# A nanobody meets a receiver domain

The starting design is a 115-residue nanobody that lies against helices and adjoining loops of its target, using all three CDRs and part of its framework. The target is a cyclic-phosphate processing Receiver domain-containing protein from Planctomycetota.

Target sequence: MTSTIVILDDELDRLEAMNAVLSEELSQYKIAMFKNAPDIIAWLQDSISSAALISLDHDLFPQSEAEPDPGTGRDVADFIATQSPVCHVIIHTTNSIAAPGMEMVLNDAGWTNSRVMPFNDLEWVTTWWIREVIDHLK

Starting nanobody: QVQLVESGGALVQPGGSLRLSCAASGFTLGFLLMRWYRQAPGKEREWVAGMSSGGRYISYEDSVKGRFTISRDDARNTVYLQMNSLKPEDTAVYYCNVIRGKQYWGQGTQVTVSS

A model of the two together, with the target as the first chain:
């Protein structure tokens, strides 16, 4: 089985922690990590059927001044909703204004989803986030 | 009273074209998620194409990419599926699916691709 865990986040420390815990706990899964909405959407257009779980931050920032607008996690949720549900979606953002909109568009489209709230250190990745991933893998 | 009515299904030869319509009444389509599904005889209903609220994102199932185009006409409150280069495996009942708090489905329109 070659199912993929798909992650949108632009914070390097978060991505490193997520990769480490997934490699240790869920080494049978491929990991696909993206730092902007256009890149994850392009991957999903071709590969969403192989997604075992999708985890989305909302707020994304350009990696340099020359980089185009990275979009947001809401853009990704809007794209995901155009397709039949295939897996669970975790919303892992601190943005309490944006998260309800992402939940609503996914709920309305029939995609199961849940929220994991990050906090200052990375302990939420190895505690709350990984458990939510494991509980909802297809 | 929310209703979706599909039309435009027909018998057509391989390589032909059809345009399906999904006319909505009882609500405005312009801010709603819209999808097309199809169900071939003896098969489960499968997703074909989708358009996000406002039309910003459009996606297609692999076997129809490049042949089918989803669009909408807000003035007529109607969603379209333009189907070109039709193949026998496209034979199915096509359903419009719209989300407004819950999912709404039309009754379907039959497309048959046969020599």

All structures and binding effects here are computed from a model's assessment of the interface, not measured. Numbering is sequential along each chain, with no antibody scheme.

In the middle of the site, the nanobody's L33, R35, W47 and S59 surround target T82. On one side, binder Y57 rests against target I41, D75, D78 and F79, while binder R56 pairs with D75. On the other, binder I99 meets target D108. Each design below alters the parent sequence, meaning the best one so far.

## The CDR2 patch around target D75

What happens with R56Y and I99Y, which replace a salt bridge to target D75 and a contact with target D108? The design ranks far below the start, and the model cannot place it reliably. Lost charge pairing or extra bulk at position 99 could be responsible.

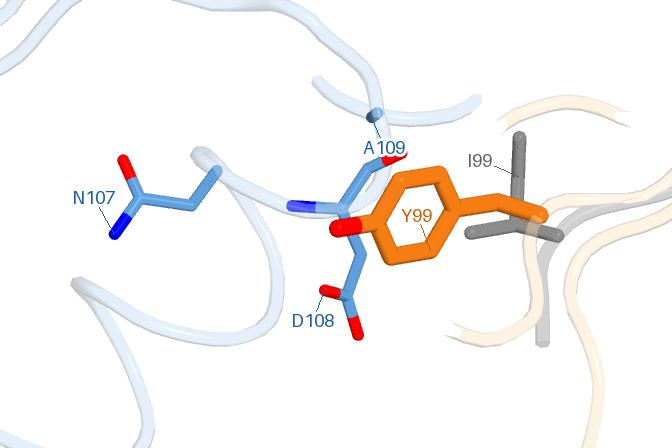
I99Y overlaid on the parent's pose near target N107, D108 and A109, with the old side chain gray, the new one orange and the target blue. In every panel, a dashed line is a polar contact in that particular model; the discussion ignores those that don't recur across predictions.

How do T28S and Y57F fare? Binder T28 has no stable contact, while Y57 adds a hydrogen bond with target D75 to its ring contacts. The pair is predicted to boost binding and enters the parent sequence. F57 keeps the same neighbors without that bond, and binder Y37 loses its hydrogen bond to target S84. The ring seems to matter more than the hydroxyl, though either substitution could supply the gain.

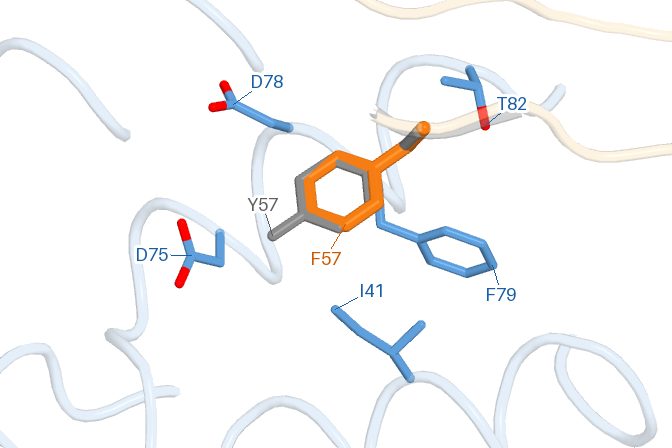
Y57F among target I41, D75, D78 and F79.

## CDR1 against target A81 and T82

What about L33V, S53K and K102R? Only L33 has steady partners, target A81 and T82. This design ranks lower than the parent sequence. V33 reaches A81 but not T82, and K53 lands near target R74, so both thinner packing and charge repulsion are plausible costs.

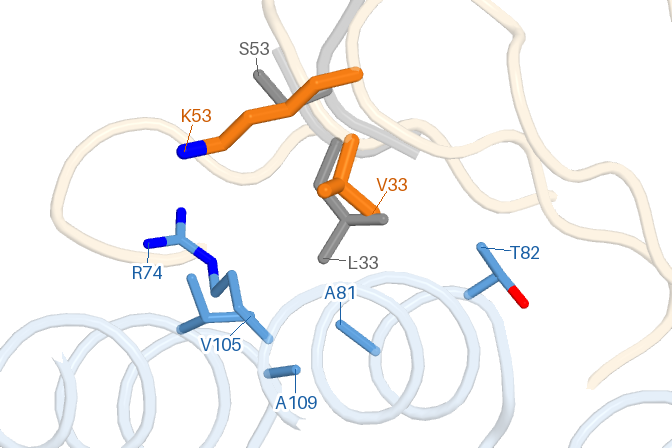
L33V and S53K with target R74, A81 and T82.

And L33V alone, at that same contact with target A81 and T82? It is predicted to diminish binding. The T82 contact disappears again, and binder K65 loses its salt bridge to target D46, although binder Y37 regains its hydrogen bond. Valine is probably too short for the space leucine fills.

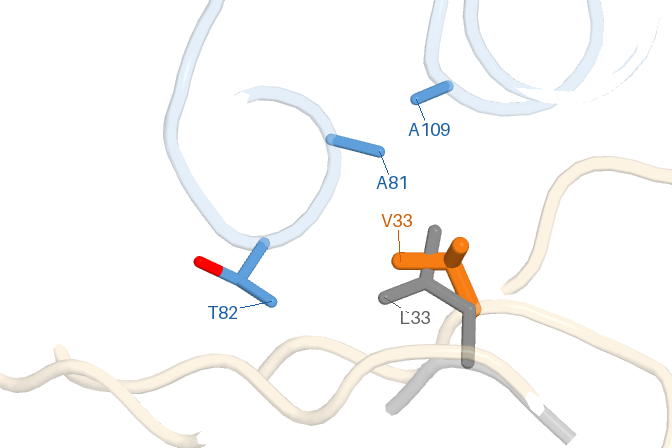
L33V beside target A81, T82 and A109.

## The center of the site and the CDR3 edge

What comes of F57Y, S59H and Q103I? F57 covers the target's I41 and F79 patch, S59 hydrogen-bonds to target T82, and Q103 grazes target D108 through G110. The result is a large predicted loss, with no dependable pose. The start accommodates tyrosine at 57, so suspicion falls more on the other substitutions, perhaps a histidine too big for serine's place.

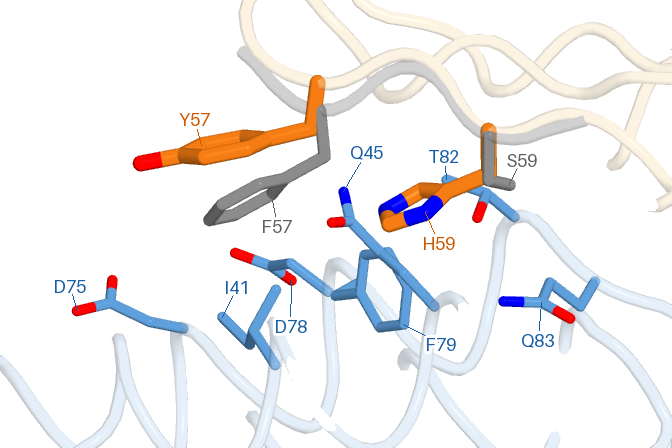
F57Y and S59H overlaid on the parent's pose near target D75, F79, T82 and Q83.

Do G50E and I99T change the picture? G50 brushes target T82, and I99 leans on target D108 and A109. The design is predicted to bind much worse, and its placement is uncertain. Glutamate may crowd a spot where glycine leaves room, while threonine offers less nonpolar surface than isoleucine.

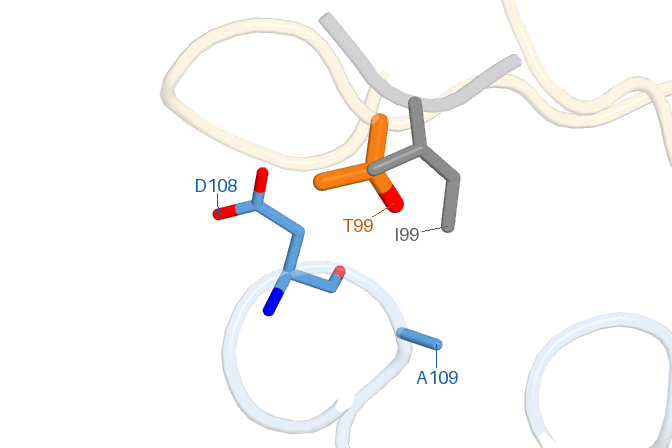
I99T overlaid on the parent's pose beside target D108 and A109.

What if L33E, R35F and S59Y arrive together? All three original residues touch target T82, and R35 hydrogen-bonds to the target backbone at Q83 and A109. The combination is predicted to be highly damaging, leaving no trustworthy contacts to inspect. Phenylalanine's side chain cannot make arginine's hydrogen bonds, and a new charge and larger ring may fit poorly around T82.

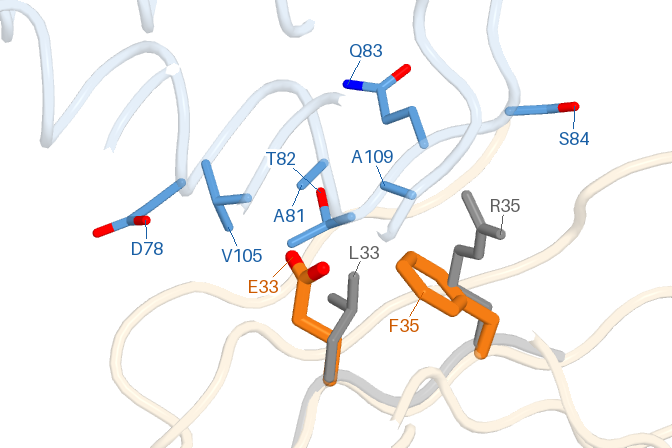
R35F and L33E overlaid on the parent's pose near target A81, T82, Q83 and A109.

Where do R56N, G101K and Q103N lead? R56 pairs with target D75, whereas G101 and Q103 only skim the area around target D108. This design ranks far lower and has no clear binding position. Losing the salt bridge is a plausible cause, but the CDR3 substitutions may contribute.

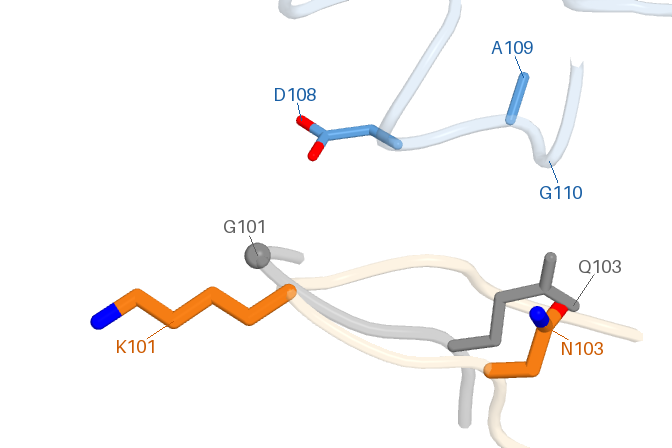
Q103N and G101K near target D108, A109 and G110.

## The CDR loops, from rim to contact face

What do G30S, F31D and S53K do, at positions with no lasting target contact? They bring a predicted gain, and all three join the parent sequence. None of the new side chains engages the target steadily, though binder Y37 recovers its hydrogen bond to target S84. K53 shows no close approach to target R74 this time. The contacts do not clearly explain the gain.

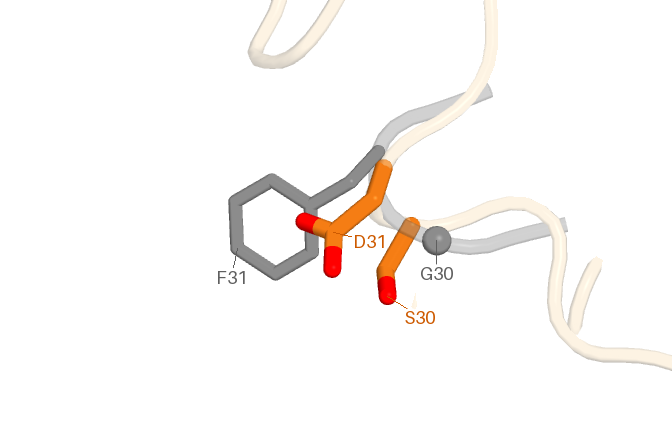
G30S and F31D, with no target residue near enough to draw.

How does the interface respond to L33Y, F57H and I99V? L33 meets target A81 and T82, F57 the patch around target F79, and I99 target D108 and A109. Predicted binding falls sharply, and no reliable pose emerges. Three hydrophobic contacts change size or polarity at once, so any of them could be the cause.

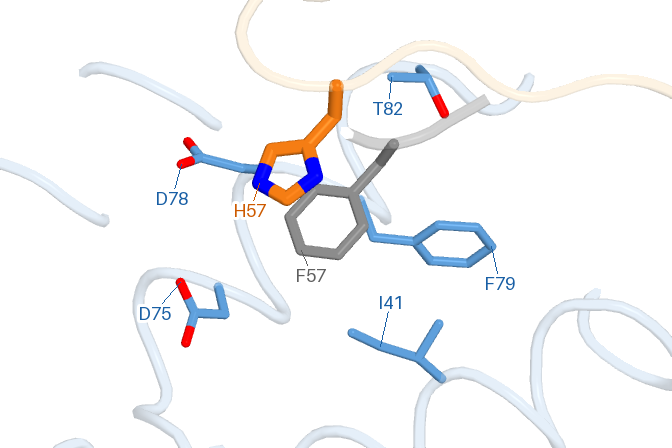
F57H among target I41, D75, D78 and F79.

What about S52A with R56Y? S52 lightly contacts target D78 and T82, and R56 supplies the salt bridge to target D75. The pair ranks far below the parent sequence, without a convincing placement. Tyrosine cannot replace arginine's charge, which may explain the loss, although S52A could share the blame.

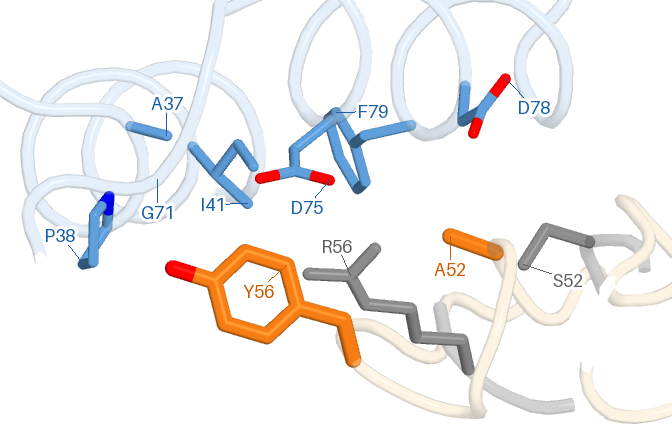
R56Y and S52A near target I41, D75, D78 and F79.

What follows from R56W, F57S and I99N? The original residues meet target D75, the F79 patch, and D108 and A109, respectively. The set is predicted to diminish binding greatly, and the model settles on no firm arrangement. Removing a charge pair along with two hydrophobic side chains likely weakens both flanks.

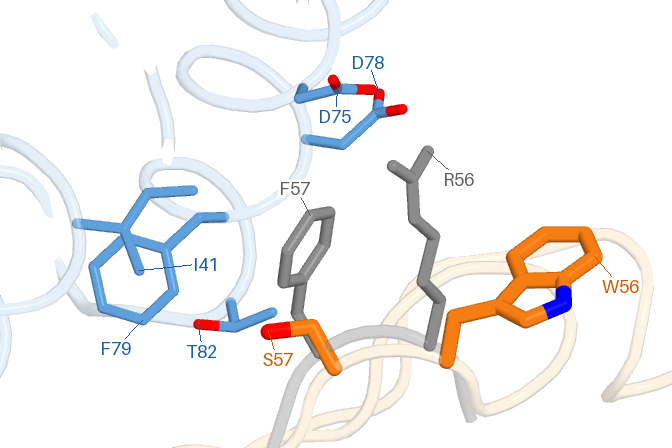
F57S and R56W overlaid on the parent's pose near target I41, D75, D78 and F79.

How do R35H and S59A compare with the parent sequence? There, R35 bonds to the target backbone at Q83 and A109, and S59 to target T82. The design ranks much lower, with its position unresolved. Histidine lacks arginine's reach and alanine lacks a hydroxyl, suggesting that central hydrogen bonds are lost.

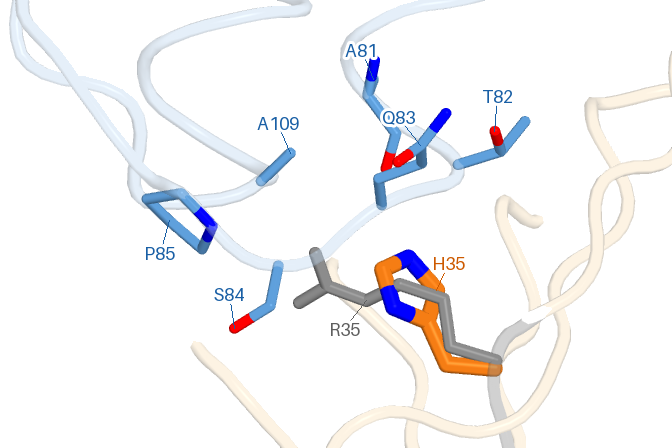
R35H overlaid on the parent's pose near target A81, T82, Q83 and A109.

Does L32A matter, given that L32 has no consistent target partner? It is predicted to be advantageous and becomes part of the parent sequence. A32 makes no steady contact either, so the interface offers no direct explanation. A smaller side chain might let CDR1 settle more favorably.

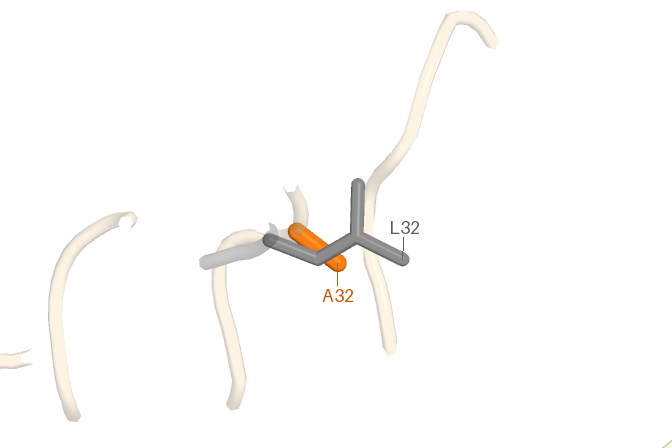
L32A, with no target residue near enough to draw.

What is the effect of F57L and S59T? F57 lies against target I41, D75, D78 and F79, while S59 touches target F79 and Q83 and bonds to T82. The pair is predicted to bind far worse, and its pose is unreliable. Both substitutions look conservative, but leucine lacks a flat ring and threonine adds a methyl group, so exact shape may matter here.

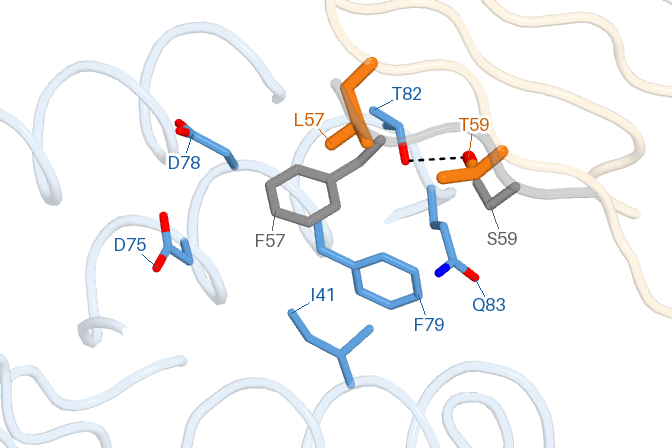
F57L and S59T near target I41, F79, T82 and Q83.

## The whole interface

The best design carries T28S, G30S, F31D, L32A, S53K and Y57F. It ranks far higher than the start, with moderate confidence in its predicted interface.

Its sequence: QVQLVESGGALVQPGGSLRLSCAASGFSLSDALMRWYRQAPGKEREWVAGMSKGGRFISYEDSVKGRFTISRDDARNTVYLQMNSLKPEDTAVYYCNVIRGKQYWGQGTQVTVSS

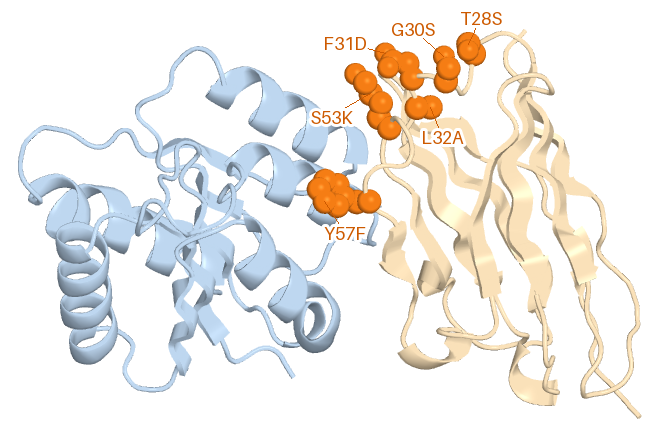
The final complex, with the target pale blue, the binder pale orange and side chains that differ from the start as orange spheres.

The predictions favor keeping a close fit around target T82: leucine at binder position 33, a long arginine at 35 to reach the target backbone, and a small serine at 59 for its hydrogen bond. On the flanks, they favor positive R56 opposite target D75, aromatic F57 against target I41 and F79, and hydrophobic I99 beside target D108. Of these positions, only 33 is tested alone, so the other preferences are inferred from combined substitutions.

The binder's framework adds W47 against target T82 through S84, K65 against target Q45 and D46, and Y37 against target S84. None is varied, and the Y37 hydrogen bond comes and goes without tracking the ranking.

Apart from Y57F, the retained substitutions lie outside the steady contacts, mostly placing small or polar residues in CDR1. The predictions favor exploring that rim, while avoiding a shorter side chain at 33, loss of either interface arginine, loss of the six-membered ring at 57, or added bulk around target T82.